Client: The target, a Flavobacteriales phosphatase, presents a proline to the binder, with a second stretch of the site close by.

The target sequence is MKVYFPEKLDHFSNIKAILFDWDGVFHSGYKNHLGESLYSEADSMGLNMLRLGYYLKNGDIPYTGIITGEKNPTAHYLAEREHLNGLFYNVKDKKVILNFLKEQHNIEPNQVMFVFDDILDLSLAQQSGIRFMVNRDASKILKELVAHEGWTDFSTHLSGDEHAVRAICEFALDCMTIFKETINCRVEYGEVYQTYFKKRQEIHTQKMTVSDFQLVGG

The starting 68-residue minibinder is MMSEEDRAIVRRLFRRARRLHKRGDAAAKAEIRRIADEINRRFDALEAKGIQVSPNLGEDDDDPLDED

The two are predicted to dock like this:
């Protein structure tokens, strides 16, 4: 993990929303002719552990969302299976997602953790509270620019097909000094975990897209 | 695993960056950038040896340097 802003360690506990780009983040960016991609269950486990860690730390499950370019059946499957709060597709101007979070969930942009890999994410990354850039070895010039301009707080050496999401989730838990407690809570499977899990499973995934430059259900 | 010595050094660097951030002046920001470079050099060297690195500041932080 590269660290660009070591002072950001105090900001992790203030996060109320976690947004992941899908392509180049949960996988290396390949899709088949049906728009399907693959992802690792190691990454989905990391994602759910991070949600549990925030619940233990703050008493609430953070708003968790996935952003795709096109409608992606695999991202839809994961978001629904894990009871994520939001799935956003066909969003060209990602600022509409921040406006939605502020207006509908009282979440300010500086309370957003954003995990991204590429050029189209930079406008959202620049407004987000904590930013992680996932590696792509082909993007050395872009990585240097992003680092030089201060547009990310951290970056992985792992790519999307090397479990970068898992590594980011573990790093965030470790920054909050809650990694061991989170593991123990899950392993014990006691009343605290079961209460969290019931609350998580009651979350309904809202699927959203852009129509007439506004975010709508779809 | 990081040694206790390496953990103490890295912990002190992260805490110094946090304190400098509260100041917020141009000299403090420049020093934070130098601290980030030092952290990254140490993490790169440890990872090259197969040692997993951690930003965990821990609970044992009664180091006198942490009270400045």

How do they meet?

Consultant: Two binder helices surround target P6, while a binder loop lies near target D174. All structures and outcomes here are computed, with binding judged from predicted complexes rather than measured. Each mutant is compared with the parent, the best design so far.

Client: Would the substitution A17->E likely compromise the binder's hold?

Consultant: Yes, severely, by prediction. In the first helix, A17 rests against target P6; with glutamate, no reliable complex emerges. A larger, charged side chain probably fits poorly against that nonpolar ring.

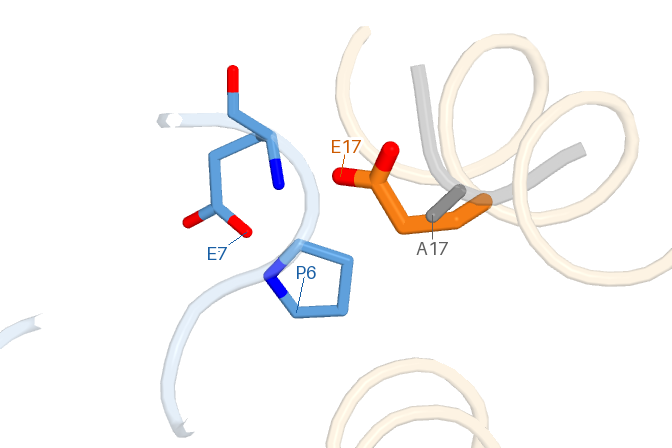
A17->E near target P6 and E7, with the old side chain gray, the new one orange and target residues blue. The close-ups each come from a single predicted structure, whose polar contacts are dashed; a bond that most other predictions lack is treated as absent in the text.

Client: What is the net effect of N40->K?

Consultant: A large predicted loss. N40, in the second helix, touches target K2 and hydrogen-bonds to the backbone of V3. The mutant has no dependable placement, perhaps because lysine cannot reproduce the short amide's bond.

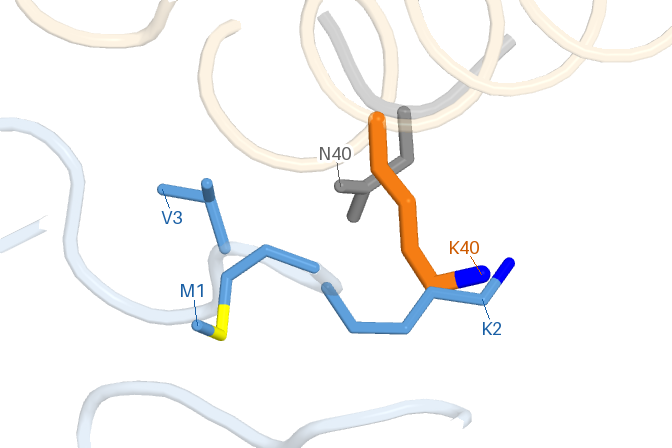
N40->K laid onto the parent's pose, near target M1, K2 and V3.

Client: Is binding stronger or weaker with R33->F?

Consultant: Weaker, in the model. This second-helix arginine bonds to target Y4's backbone, touches F5 and forms a salt bridge with E7. Phenylalanine keeps no lasting contact, and binder D44 loses its bridge to target K2. Which change matters is unclear.

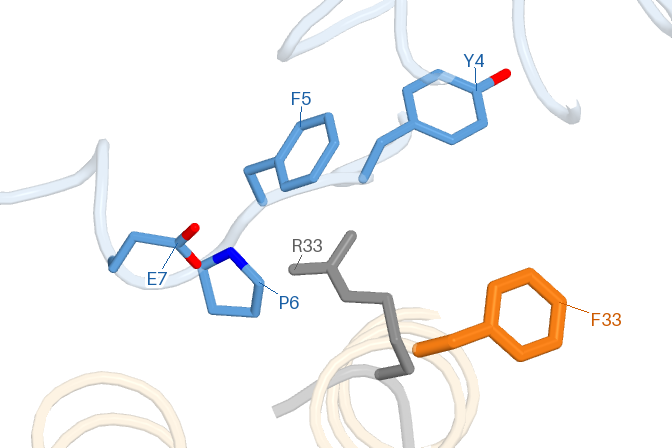
R33->F near target Y4, F5, P6 and E7.

Client: Say we introduce I9->V. Gain, loss or no real change?

Consultant: No real change is predicted. Neither side chain at this first-helix position steadily contacts the target, so removing one carbon probably matters little.

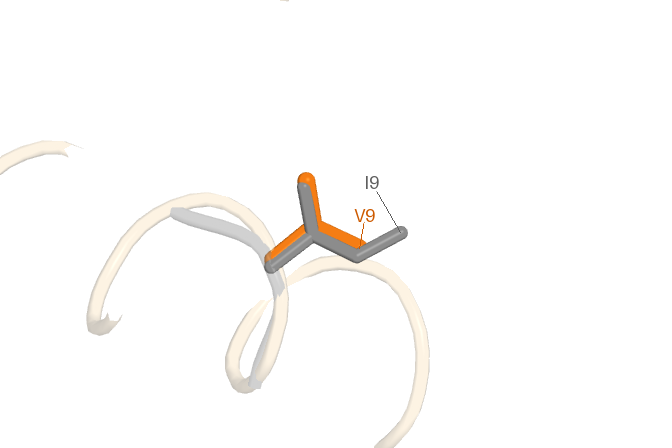
I9->V, with no target residue close enough to draw.

Client: Is I39->T bad news for binding?

Consultant: Yes, according to the prediction. From the second helix, I39 covers target V3 and P6, whereas threonine only grazes them. Binder F14 also leaves V3. A smaller, polar side chain seems ill suited to this hydrophobic patch.

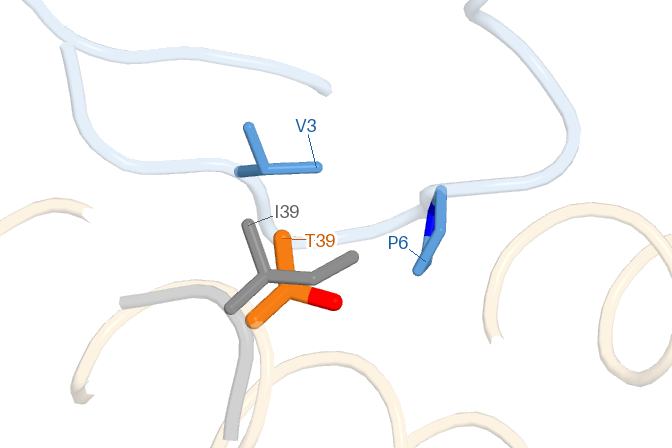
I39->T near target V3 and P6.

Client: Does P55->K reduce the hold?

Consultant: Yes, the modelled hold falls sharply. This loop proline nestles against target F171, D174 and C175; lysine yields no trustworthy complex. A compact ring probably suits that largely nonpolar spot better than a long, charged chain.

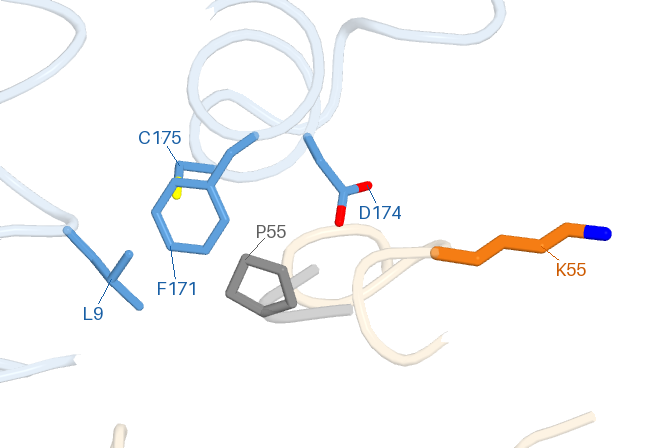
P55->K laid onto the parent's pose, near target L9, F171, D174 and C175.

Client: Would P55->R likely compromise it?

Consultant: Yes, a large loss is expected. Again no reliable arrangement replaces proline's contacts. Arginine could in principle pair with target D174, but that apparently cannot make up for the ring's fit.

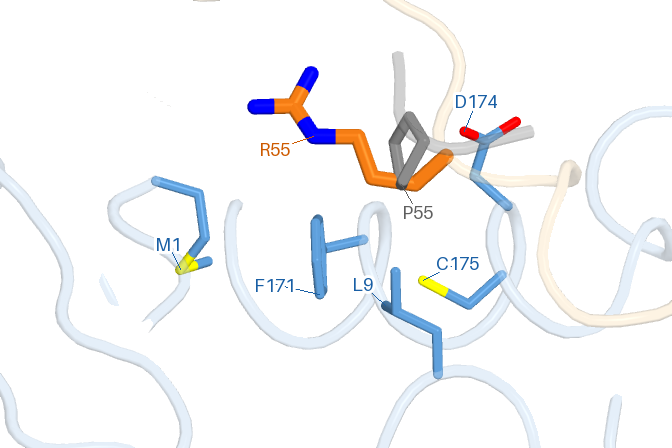
P55->R near target L9, F171, D174 and C175.

Client: What is the net effect of H21->A?

Consultant: Essentially none is predicted. Both histidine and alanine touch target E7 from the first helix, suggesting that the histidine ring is dispensable.

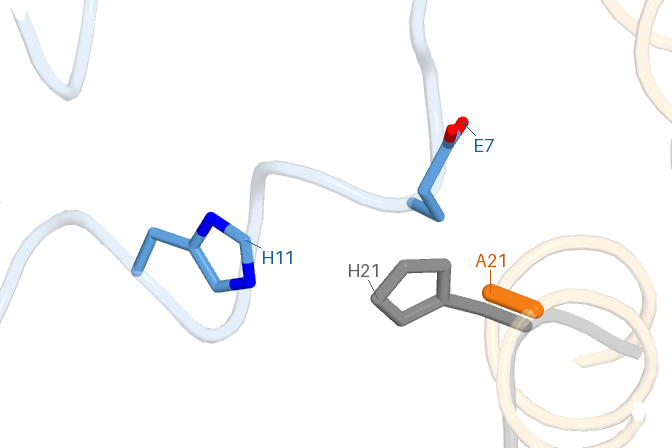
H21->A near target E7 and H11.

Client: Stronger or weaker with R33->E?

Consultant: Stronger, as computed, so this becomes the parent. Glutamate gives up arginine's contacts with target Y4, F5 and E7. Meanwhile, binder N56, L57 and G58 gain backbone hydrogen bonds with target D174, and L57 leaves target L9. That loop rearrangement may be the benefit, though the contacts don't explain why glutamate prompts it and phenylalanine doesn't.

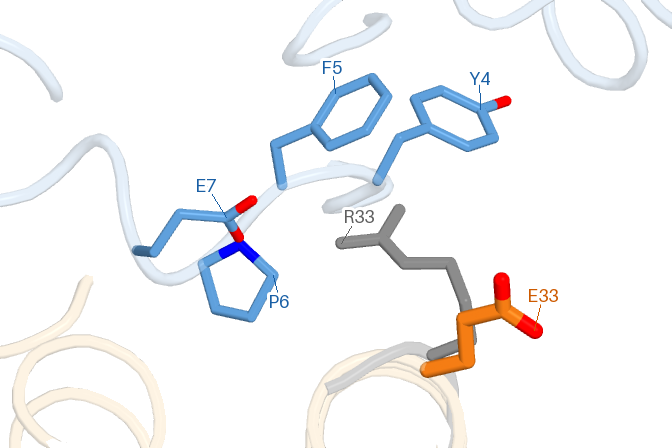
R33->E near target Y4, F5, P6 and E7.

Client: Say we add L57->G. Gain, loss or no real change?

Consultant: A predicted gain, and it is carried forward. Leucine's backbone bonds to target D174, which glycine only brushes, but binder Q52 gains a hydrogen bond to target E170. Glycine's flexibility may let the loop settle better.

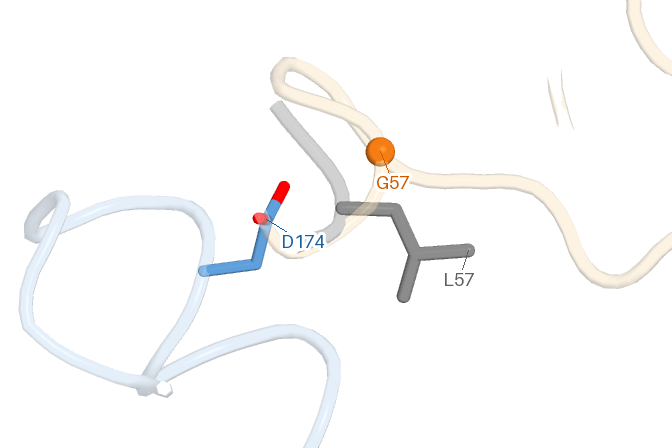
L57->G near target D174.

Client: Is D60->S bad news?

Consultant: Yes, predicted binding declines. In the current parent, this loop aspartate lies along target T177 to K180 and hydrogen-bonds to the backbone of I178 through E181. Serine merely skims T177, and other loop contacts disappear. A carboxylate can accept several backbone NH groups at once, which a single hydroxyl probably cannot match.

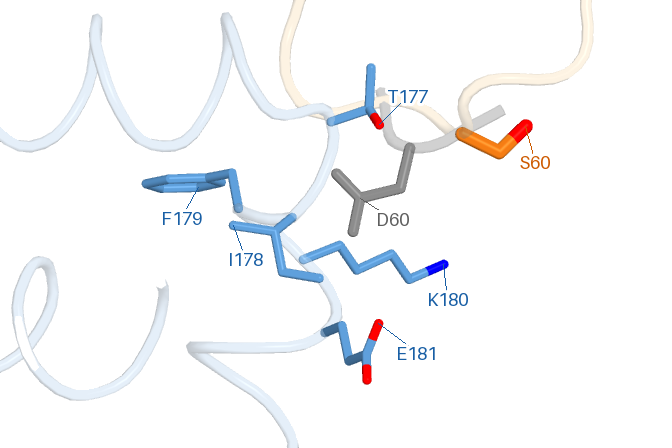
D60->S near target T177, I178, F179, K180 and E181.

Client: Does G57->R reduce the hold?

Consultant: Yes, greatly, in the prediction. Where glycine hardly meets target D174, arginine reaches L9 and T177 and forms a salt bridge with D10. However, binder N56 and G58 each lose a bond to D174. The new contacts seem to pull the loop out of position.

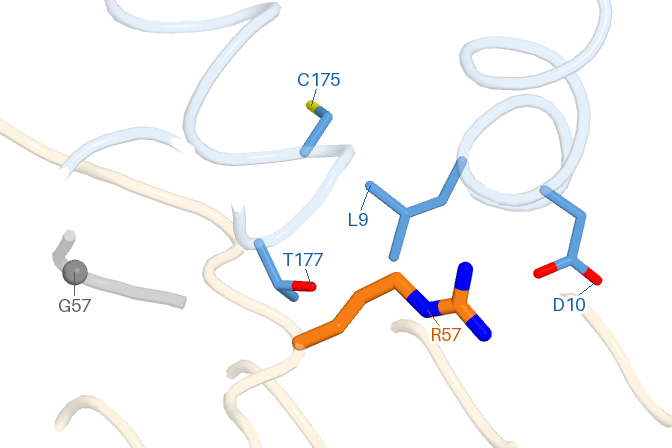
G57->R near target L9, D10, C175 and T177, with the parent laid onto the new pose.

Client: Would N56->R likely compromise binding?

Consultant: Yes, it is predicted to. Arginine retains this loop asparagine's hydrogen bonding to target D174 and adds contacts with C175 and T177. Yet binder Q52 loses target E170, and binder S54 loses target F171. The longer side chain may displace its neighbours.

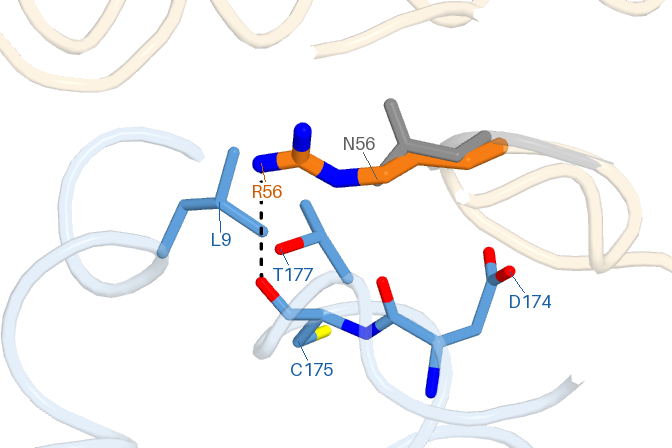
N56->R near target D174, C175 and T177.

Client: What is the net effect of N40->Y?

Consultant: A large computed loss. Asparagine fits against target K2 and V3, bonding to the latter's backbone; tyrosine leaves no credible complex. Together with the lysine mutant, this suggests a need for a short, polar side chain.

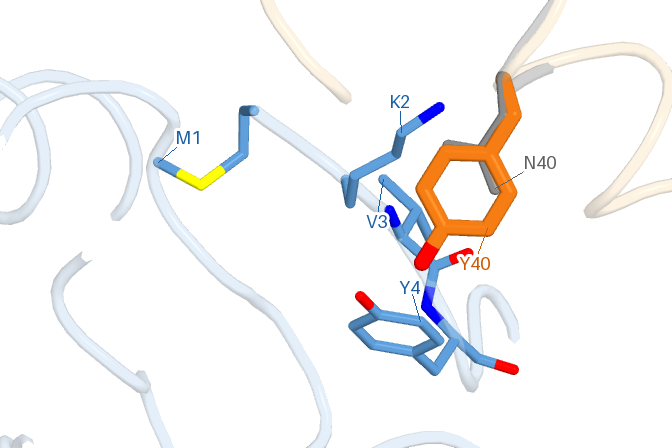
N40->Y laid onto the parent's pose, near target M1, K2, V3 and Y4.

Client: Stronger or weaker with N56->L?

Consultant: Weaker, by prediction. Leucine's backbone still bonds to target D174, and it touches T177, but the bond to D174's own backbone goes. As with arginine, binder S54 leaves target F171, so asparagine may help seat the surrounding loop.

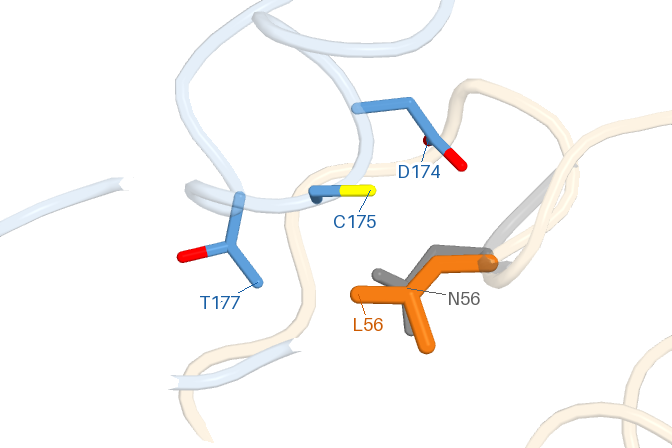
N56->L near target D174, C175 and T177.

Client: Say we introduce A36->Y. Gain, loss or no real change?

Consultant: A large modelled loss. This second-helix alanine touches target P6. Tyrosine reaches Y4 as well, but binder I32 and I39 lose P6, and binder N40 loses its close fit against target V3. The ring probably wedges the helix away.

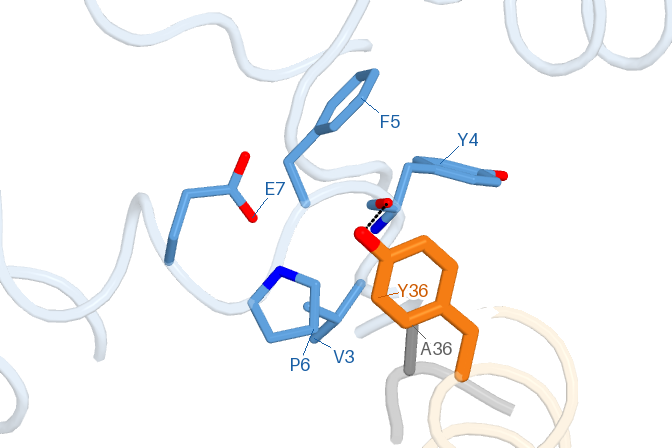
A36->Y near target V3, Y4, F5, P6 and E7.

Client: Is E59->R bad news?

Consultant: No, the prediction is good news, and this becomes the parent. The loop glutamate's salt bridge with target K180 disappears, and arginine only grazes D174. These contacts don't explain the gain, although less negative charge in an acidic loop might help near target carboxylates.

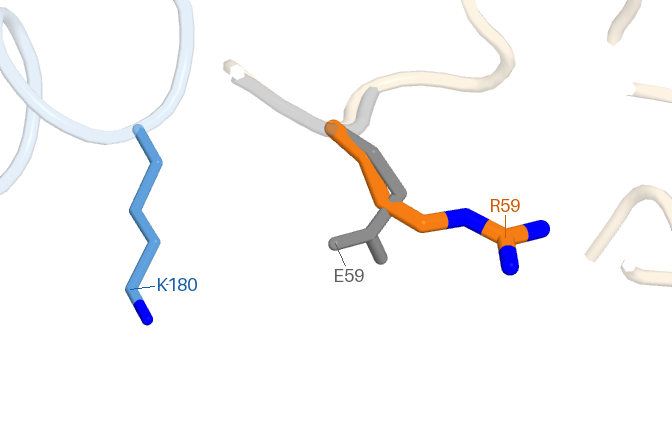
E59->R near target K180.

Client: Does P55->G reduce the hold?

Consultant: Yes, the expected hold is reduced. Proline now sits against target L9, F171 and C175, which glycine scarcely reaches. Despite new contacts from the first helix, binder N56 and G58 lose backbone bonds to target D174. All three replacements suggest that proline both fills this spot and braces the loop.

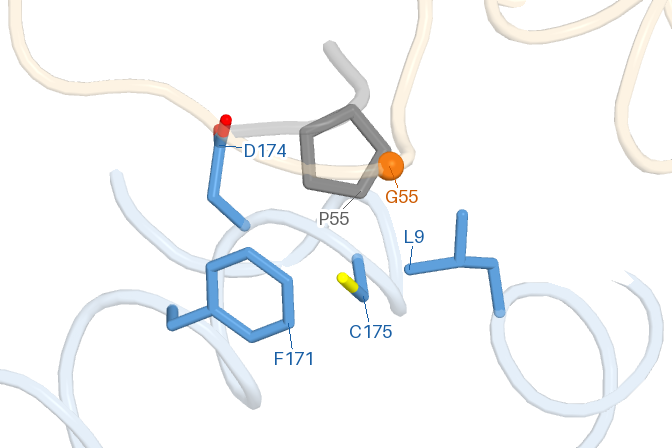
P55->G near target L9, F171, D174 and C175.

Client: Which design comes out best?

Consultant: The one combining R33->E, L57->G and E59->R. It is predicted to bind far better than the start, with a confidently modelled interface.

Its sequence is MMSEEDRAIVRRLFRRARRLHKRGDAAAKAEIERIADEINRRFDALEAKGIQVSPNGGRDDDDPLDED

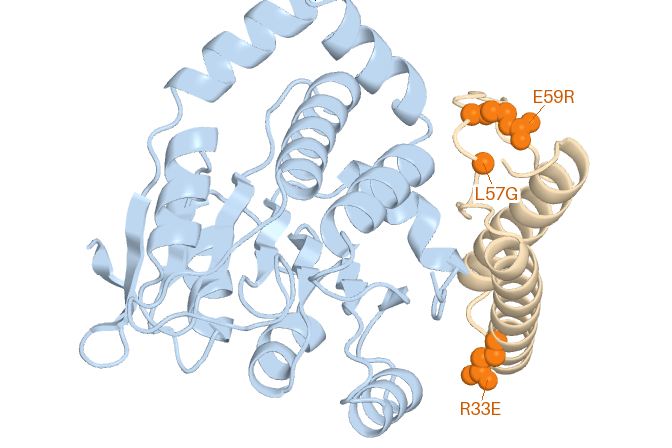
The final complex, with the target pale blue, the binder pale orange and side chains differing from the start as orange spheres.

Client: What does this target want from a binder?

Consultant: The predictions favor close nonpolar contact around target V3, P6 and L9: small alanines at binder positions 17 and 36, hydrophobic I39, and N40 bonding to V3's backbone. Binder F14, I32 and F43 join this patch, and R18 and D44 pair with target D10 and K2, though no substitution tests those five.

In the binder's loop, they favor P55 against target L9, F171 and C175, N56 bonding to D174, flexible G57, and D60 gripping the target backbone around F179 to E181. Glutamate at 33 and arginine at 59 are preferred without clear direct partners, while positions 9 and 21 tolerate smaller residues.

They disfavor bulk or charge at 17, 36 and 40, a small polar residue at 39, replacing P55, N56 or D60, and long side chains that add contacts while unseating the loop from target D174 and its neighbours.